# Mutating an antibody against a response regulator

The target is a two-component response regulator from Rhodobacterales, or possibly one domain of it. The site combines helices and loops, with a largely hydrophobic surface and a few charged side chains.

Target sequence: MARILIADDDPSYHQAFYAAVEVLGHEAVGVASSDKVVPALKEQRFDILFLDVLMPGGGAISTIHAVRAVDADLPIVIITGNAAVFDSPIVSEGLRMAQARVPKTAGLDDLRRVIDDLLA

Starting antibody Fv: VH: QVQLVQSGAEVKKPGASVKVSCKASGYTSTDIPINWVRQAPGQGLEWMGWIALNDGETNYAQKVQGRVTMTADTSTSTAYMDLRSLRSDDTAVYYCARAVFDEDFYSVFVWGQGTTVTVSS VL: DIVMTQTPLSLSVTPGQPASISCKSSQSLLISDYMTELYWYLQKPGQPPQLLIYKVSNRASGVPDRFSGSGSGTDFTLKISRVEAEDVGIYYCMQAVQYPITFGQGTKVEIK

Here is the predicted structure of the unmutated complex.
């Protein structure tokens, strides 16, 4: 059983994500903005961070760097509803510190594989 | 604070090669690539490609592919750009540049001081 | 490749007067509602380019508030509300939506 932090501004996606990881035998906690990620990591231990790169207010790339300042080893998975963001030179350069990239449309089997690989 | 310091000016003949260095200092992640951009006299800026210091991955602009090799020395945080088979139209100032991500949740390029390469017979 | 077209290519401005530079891209620079990868740089004589504006309208640290950026999609504008002597140089727009990274031709701003 892993404890997973999800940062995403969409409440519906939070609920879908919670349901999916519960089926996989894990639990999740959600935050709605990038600036709440590091505080959450300081309050509780997490095994994986899922981070939406396209949140209002931005800050996803700088959040990756801030997380590494407090936890060098925490696996970070980038999620997005718009894969075109990965074609941007500046975004793709900033995301090089993340361990995996997953579309928001990823199915249960894809989530299981990513989570299992990161926990191995 | 990130700083990029480049090697000195070079004068070369057509057909020769040039190797320009770019040393990064400050609190830098080696995952973030060093970009190379050149500027011919009286002309605009042209992106040539990048190299990541941590793993040596490169991405070259199609216009220079085949003539450019970018390498890295992670122990000295130095990127190198080697341009071969020089022509007179390779005369330019060559800049290295690196993205920096700060508390304002954006990326900006920090630029080196430039290296003038003159190709003349 | 995304072609970036600046107009005018040269401006001669009386000190204290406004200046306006247009940058048009051959395709949209919008990735999302809040991610438009359009940047403005100033290259002063004998110096490397320095960032003025990131993501269309955001001033970089230390950039005076007389500089402002605006626009969307394919049409972008840099404005200097009152040109000062230190603003002399060549202004470039740059896109970072896709590789290769491309720049406008540059707009030379001079004091007359």
């Amino acid at each position: 059983m892993a404890r997973i932090l999800i940062a995403d501004d969409d409440p519906s996606y939070h609920q879908a994500f919670y349901a999916a990881v519960e089926v996989l035998g894990h639990e999740a906690v959600g935050v709605a903005s990038s600036d709440k990620v590091v505080p959450a990591l300081k309050e509780q231990r997490f095994d994986i961070l899922f981070l939406d790169v396209l949140m209002p207010g931005g800050g996803a790339i700088s959040t990756i760097h801030a997380v590494r300042a407090v936890d060098a080893d925490l696996p970070i998975v980038i999620i997005t509803g718009n894969a075109a963001v990965f074609d941007s030179p500046i975004v793709s350069e900033g995301l090089r510190m993340a361990q995996a990239r997953v579309p928001k449309t990823a199915g249960l089997d894809d989530l299981r594989r990513v989570i299992d690989d990161l926990l191995a | 604070q990130v700083q990029l310091v480049q090697s000195g000016a070079e004068v070369k003949k057509p057909g020769a090669s040039v190797k320009v260095s770019c040393k990064a200092s400050g609190y830098t992640s080696t995952d973030i690539p060093i970009n190379w951009v050149r500027q011919a006299p009286g002309q605009g800026l042209e992106w040539m490609g990048w190299i990541a210091l941590n793993d040596g991955e490169t991405n070259y602009a199609q216009k220079v592919q085949g003539r450019v090799t970018m390498t890295a020395d992670t122990s000295t945080s130095t990127a190198y750009m080697d341009l071969r088979s020089l022509r007179s139209d390779d005369t330019a100032v060559y800049y290295c540049a690196r993205a920096v991500f700060d508390e304002d949740f954006y990326s900006v390029f920090v630029w080196g001081q430039g290296t003038t390469v003159t190709v003349s017979s | 490749d995304i072609v970036m077209t600046q107009t005018p290519l040269s401006l001669s401005v009386t000190p204290g007067q406004p200046a306006s530079i247009s940058c048009k891209s051959s395709q949209s620079l919008l990735i999302s509602d809040y991610m438009t990868e359009l940047y403005w740089y100033l290259q002063k004589p004998g110096q490397p380019p320095q960032l003025l504006i990131y993501k269309v309208s955001n001033r970089a640290s230390g950039v005076p508030d007389r500089f402002s950026g605006s626009g969307s999609g394919t049409d972008f504008t840099l404005k200097i509300s009152r040109v000062e002597a230190e603003d002399v140089g060549i202004y470039y727009c740059m896109q970072a939506v896709q590789y290769p990274i491309t720049f406008g031709q540059g707009t030379k701003v001079e004091i007359k």

Numbering is sequential along each chain and follows no antibody scheme. All structures and changes in binding are computed predictions, not measurements.

In the starting model, the heavy chain meets the charged target residues E93 and R96, along with I61, G94 and M97. The light chain covers target L54, P89, I90 and their neighbours. Each trial mutates the template, meaning the best design so far, and is compared with it.

Trial 1. Heavy-chain D31G is combined with heavy-chain F101V. D31 makes a backbone hydrogen bond with target R96 and touches M97, while F101 rests against target I61 and G94. Predicted affinity is much lower. The complex cannot be modelled reliably, but both mutations shrink side chains and probably remove useful packing.

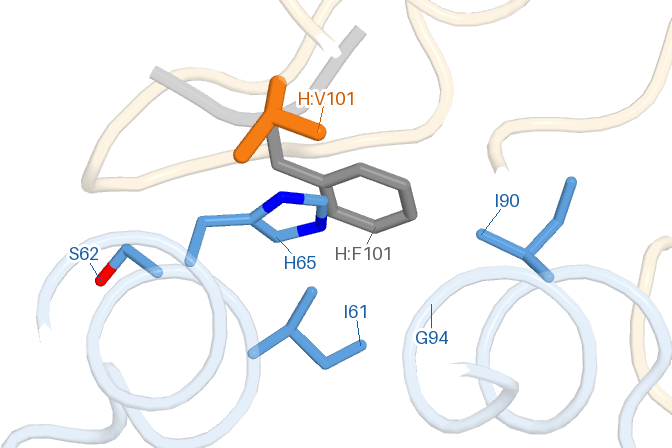
Heavy-chain F101V near target I61, I90 and G94, with the old side chain gray, the new one orange and target residues blue. These views use one predicted model apiece and draw its polar contacts as dashes; the discussion ignores those that don't recur across predictions.

Trial 2. Heavy-chain D55K replaces a salt-bridge partner of target R96, and light-chain Q98Y replaces a residue that grazes target D87 and P89. The pair is predicted to be very harmful, and no dependable pose emerges. Repulsion between lysine and arginine is a likely cause, although the larger tyrosine may contribute.

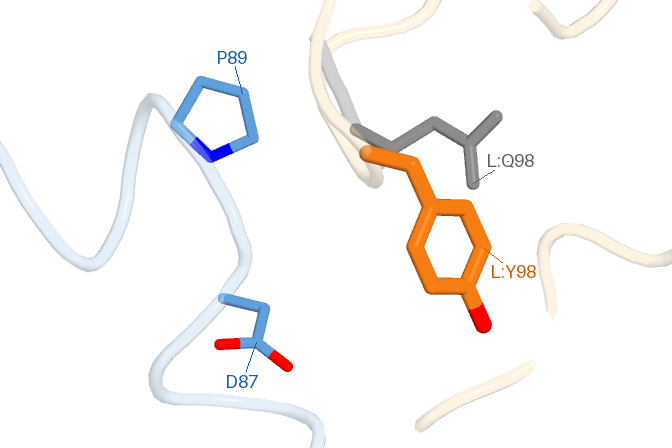
Light-chain Q98Y beside target D87 and P89.

Trial 3. Light-chain Y99M exchanges a ring lying against target P89 for a flexible side chain. This mutation alone is expected to reduce affinity greatly. The new contacts are uncertain, but aromatic rings stack well on proline, and methionine probably cannot replace that flat face.

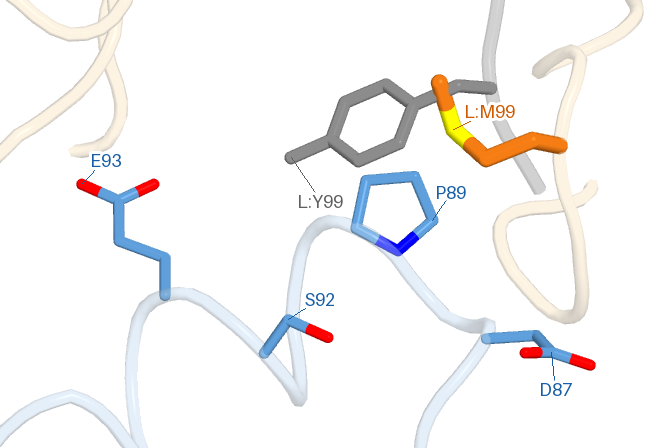
Light-chain Y99M with target P89, S92 and E93.

Trial 4. Heavy-chain F101Y adds a hydroxyl to the ring that contacts target I61 and G94. Predicted affinity is higher, and this variant becomes the template. Y101 keeps those contacts, reaches target I90 and hydrogen-bonds to the backbone at I90 and G94. Heavy-chain I32 also gains contact with target M97. The hydroxyl likely helps by satisfying backbone polar groups without sacrificing the ring's packing.

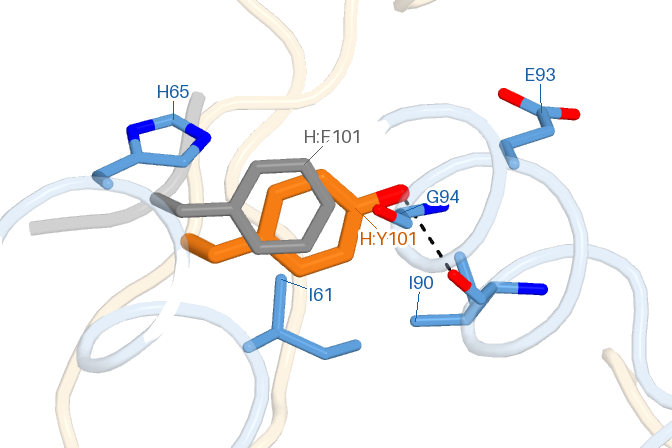
Heavy-chain F101Y among target I61, I90 and G94.

Trial 5. The light chain receives Y34F and V97Y. In the current template Y34 has no stable target contact, and V97 only brushes target D87, S88 and P89. Together the mutations are predicted to be helpful, and both join the template. F34 lies against target L54, M55 and P56, while Y97 remains peripheral. Phenylalanine may suit this nonpolar loop better than tyrosine does, but the trial cannot assign the gain to either mutation.

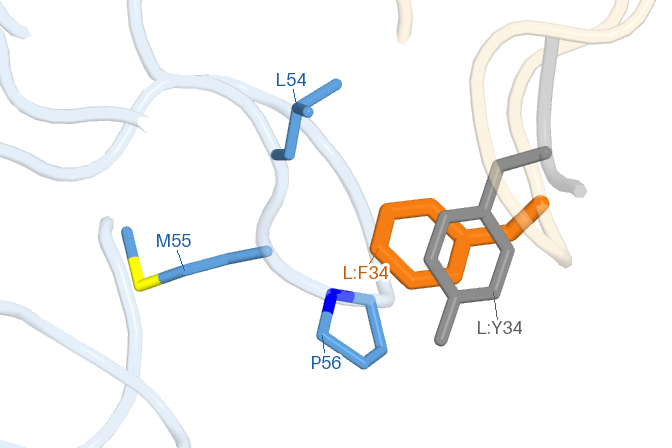
Light-chain Y34F beside target L54, M55 and P56.

Trial 6. Heavy-chain D31Q accompanies light-chain S32L. D31 contacts target R96 and M97, and S32 contacts target L54. The combination is expected to reduce affinity sharply. Q31 preserves the old contacts, including the backbone hydrogen bond, and L32 adds target N82. However, light-chain I31 loses its backbone hydrogen bond with target N82 and its contact with V85, and heavy-chain Y101 loses its packing against target I90. The bulkier leucine may displace its neighbour.

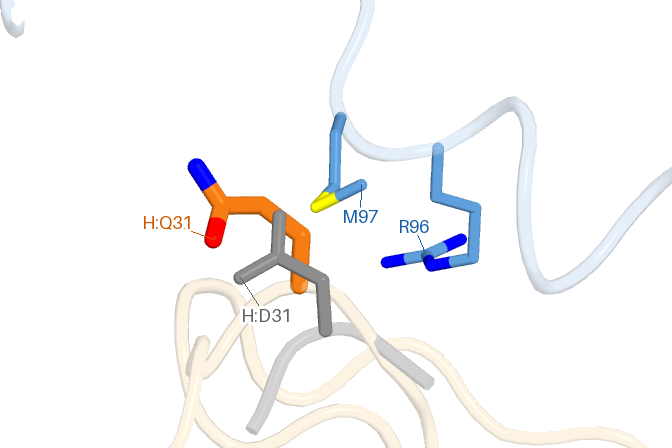
Heavy-chain D31Q with target R96 and M97.

Trial 7. Light-chain Y39W enlarges a ring that sits against target I90. Predicted affinity is lower. W39 still meets that isoleucine, but heavy-chain D31 loses packing against target R96, and heavy-chain I32 parts from target G94 and M97. The extra bulk may shift the antibody enough to loosen the other chain.

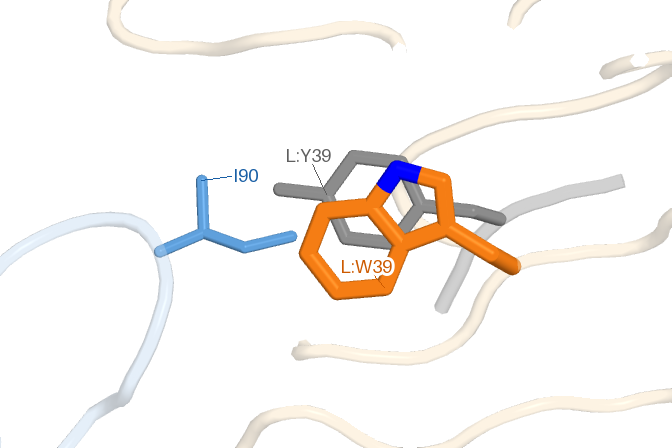
Light-chain Y39W next to target I90.

Trial 8. Light-chain Y39P changes the same partner of target I90, while heavy-chain V108I alters a residue with no lasting target contact. This pairing is predicted to be highly harmful, and its binding geometry is unresolved. Proline removes the aromatic ring and may distort the backbone, making it the likelier cause, though an effect of V108I cannot be excluded.

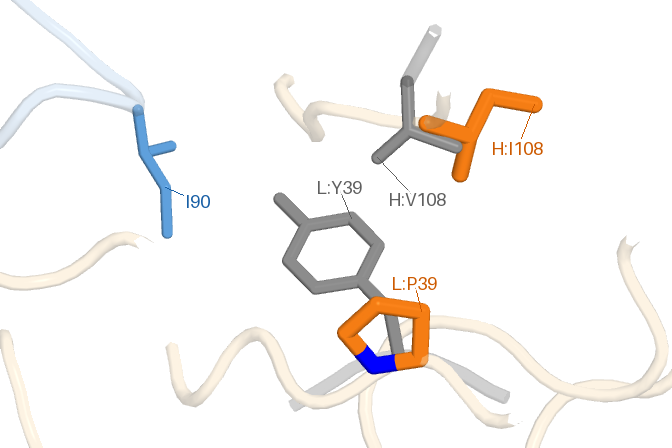
Light-chain Y39P and heavy-chain V108I with target I90.

Trial 9. The mutations are heavy-chain E57Q and light-chain A96P. E57 forms a salt bridge with target R96, while A96 makes a backbone hydrogen bond with target S88 and fits against P89 and I90. Predicted affinity is far lower, with no trustworthy model of the complex. Glutamine cannot keep the charge pairing, and proline may bend the light-chain loop out of its hydrogen-bonding geometry.

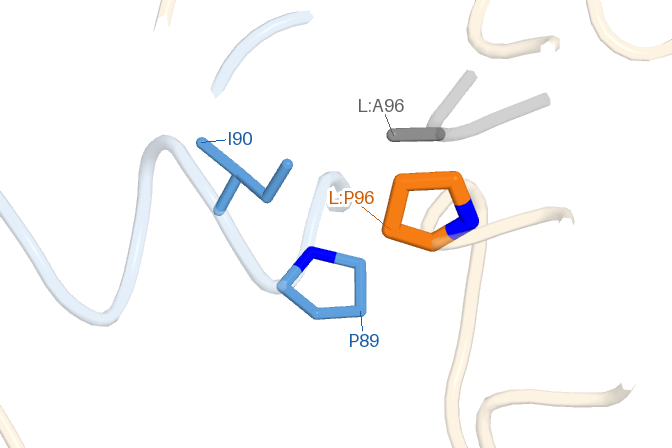
Light-chain A96P beside target P89 and I90.

Trial 10. The heavy chain receives D31W and P33R, at residues that both touch target R96 and also meet target M97 and E93, respectively. These mutations are expected to reduce affinity greatly. W31 keeps the packing but loses the backbone hydrogen bond. R33 hydrogen-bonds to target S92 and E93, yet brings positive charge close to R96. Heavy-chain N35 loses its bond to target E93, and heavy-chain I32 leaves target G94 and M97. Repulsion and crowding probably outweigh the new bonds.

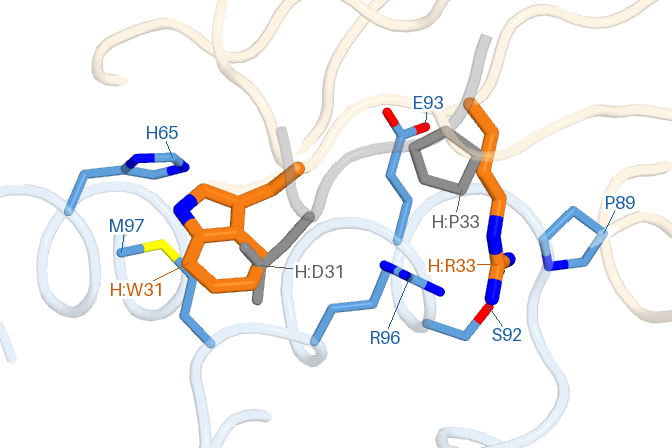
Heavy-chain P33R and D31W near target S92, E93, R96 and M97.

Trial 11. Heavy-chain D104G is paired with light-chain F34G. D104 skims target G57, G58 and G59, whereas F34 covers target L54, M55 and P56. The result is a much lower predicted affinity. G104 only grazes target S62, and G34 holds no stable contact, although heavy-chain F109 now reaches target I90. Losing the ring plausibly costs hydrophobic burial, and either glycine may loosen its loop.

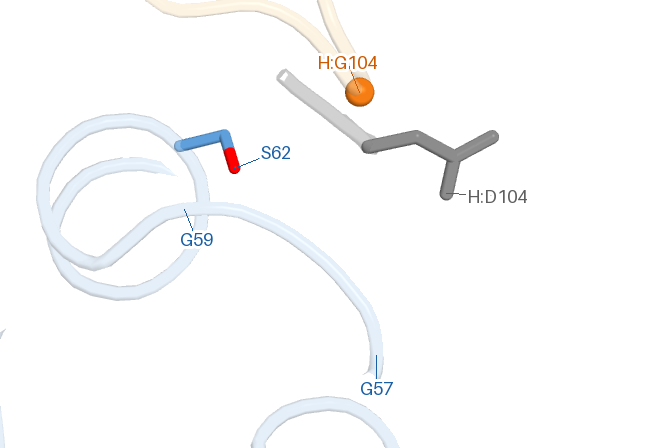
Heavy-chain D104G with target G57, G59 and S62.

Trial 12. Heavy-chain S107G removes a side chain in marginal contact with target I90. The mutation is expected to enhance affinity and is carried into the template. G107 remains marginal, but heavy-chain F109 now rests against target I90, while light-chain I31 gives up target V85. Glycine may provide room or backbone freedom for the heavy-chain loop to settle.

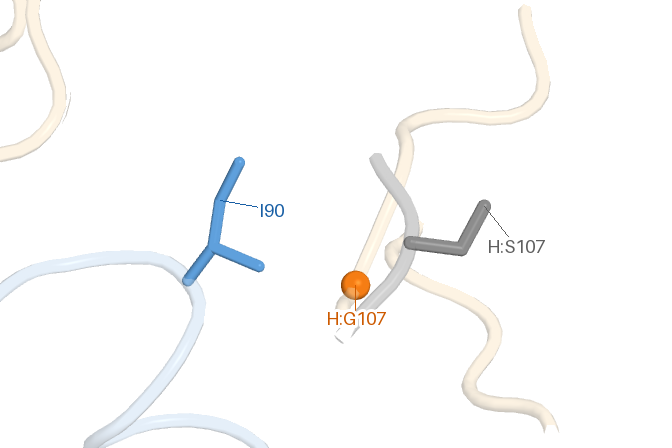
Heavy-chain S107G near target I90.

Trial 13. Heavy-chain E57D shortens an acid paired with target R96, and light-chain Y39K replaces the ring against target I90. Predicted affinity is far lower. D57 retains the salt bridge, but K39 scarcely reaches target I90, and light-chain A96 loses target P89. Placing a charge in a hydrophobic contact is the more likely problem, though neither mutation is tested alone.

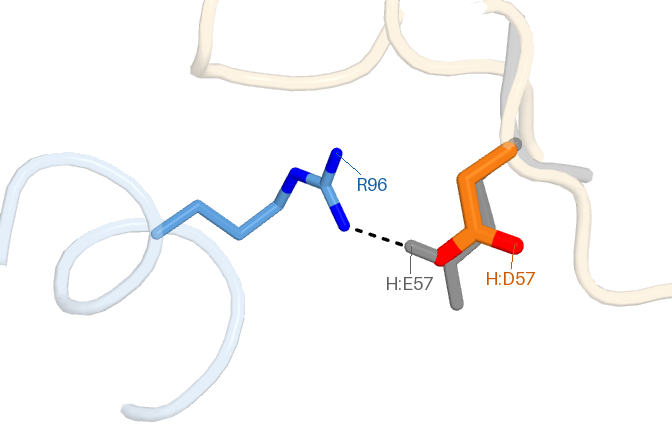
Heavy-chain E57D with target R96.

Trial 14. The heavy chain takes F105G and G107L. F105 lies across target V53, G58, A60 and I61, while G107 hardly meets target I90. The pair is predicted to be very harmful. G105 makes only glancing contacts. L107 packs against target I90, but heavy-chain Y101 no longer does, and heavy-chain I32 loses target G94 and M97. Leucine may crowd its neighbours while the missing ring leaves nonpolar surface uncovered.

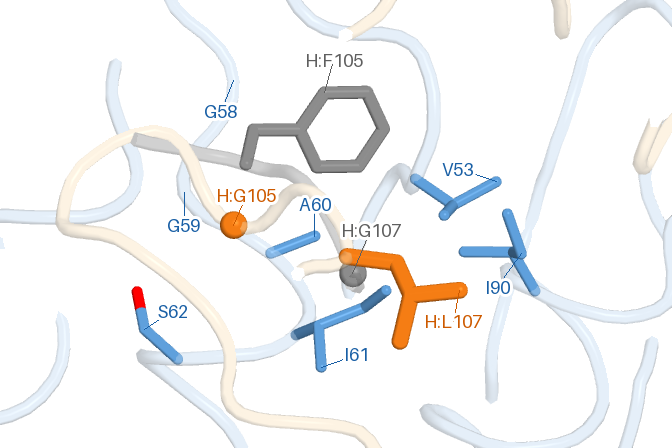
Heavy-chain F105G and G107L among target V53, G58, A60, I61 and I90.

Trial 15. Light-chain A96F and Y97R alter adjacent residues. A96 has a backbone hydrogen bond with target S88 and contacts P89 and I90, while Y97 lightly touches target D87, S88 and P89. Together they are expected to reduce affinity strongly. F96 keeps the packing but loses the hydrogen bond. Light-chain I31 gains other contacts yet loses its bond with target N82, and heavy-chain F109 leaves target I90. The added bulk may push the loops out of register.

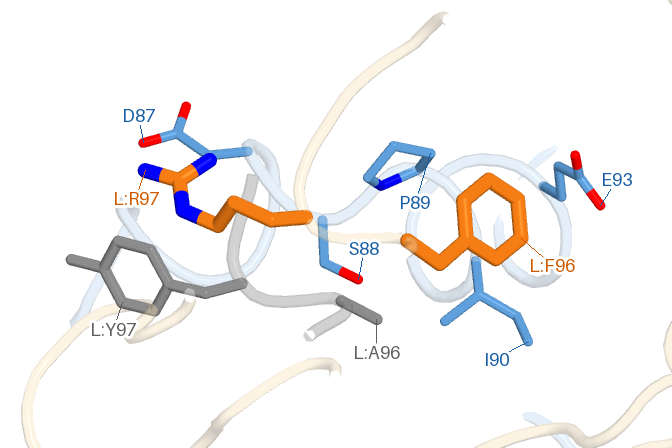
Light-chain A96F and Y97R beside target D87, S88, P89 and I90.

The best design is the template from trial 12, carrying heavy-chain F101Y and S107G with light-chain Y34F and V97Y. Its predicted affinity is much higher than that of the starting antibody, and its interface is modelled with confidence.

Final sequence: VH: QVQLVQSGAEVKKPGASVKVSCKASGYTSTDIPINWVRQAPGQGLEWMGWIALNDGETNYAQKVQGRVTMTADTSTSTAYMDLRSLRSDDTAVYYCARAVYDEDFYGVFVWGQGTTVTVSS VL: DIVMTQTPLSLSVTPGQPASISCKSSQSLLISDFMTELYWYLQKPGQPPQLLIYKVSNRASGVPDRFSGSGSGTDFTLKISRVEAEDVGIYYCMQAYQYPITFGQGTKVEIK

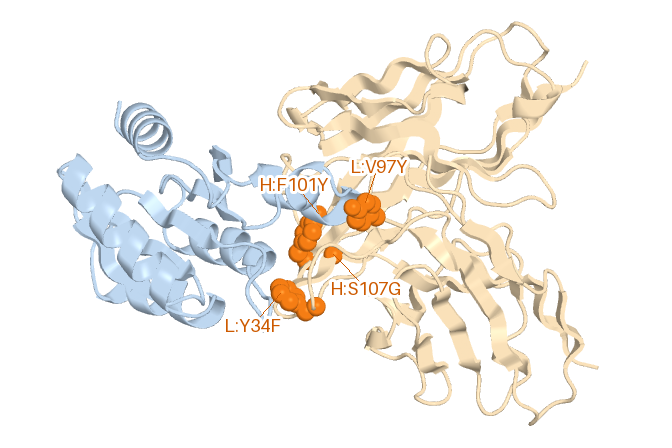
The final complex, with the target pale blue, the antibody pale orange and side chains that differ from the start as orange spheres.

Against this target, the predictions favor aromatic rings over the hydrophobic surface. Single mutations support tyrosine at heavy-chain 101, where it both packs and bonds to the target backbone, at light-chain 99 against target P89, and at light-chain 39 against target I90. Paired mutations suggest, less directly, phenylalanine at light-chain 34 for target L54 to P56 and at heavy-chain 105 for the patch around target I61.

Around target R96, the models favor acids at heavy-chain 55 and 57, with heavy-chain D31 and P33 retained and heavy-chain N35 bonded to target E93. Small residues appear to suit the tighter positions: glycine at heavy-chain 107 and, less certainly, serine at light-chain 32 and alanine at light-chain 96. The predictions argue against positive charge near target R96, removal of the contacting rings, and bulk or proline where it could disturb backbone hydrogen bonds with target N82 and S88.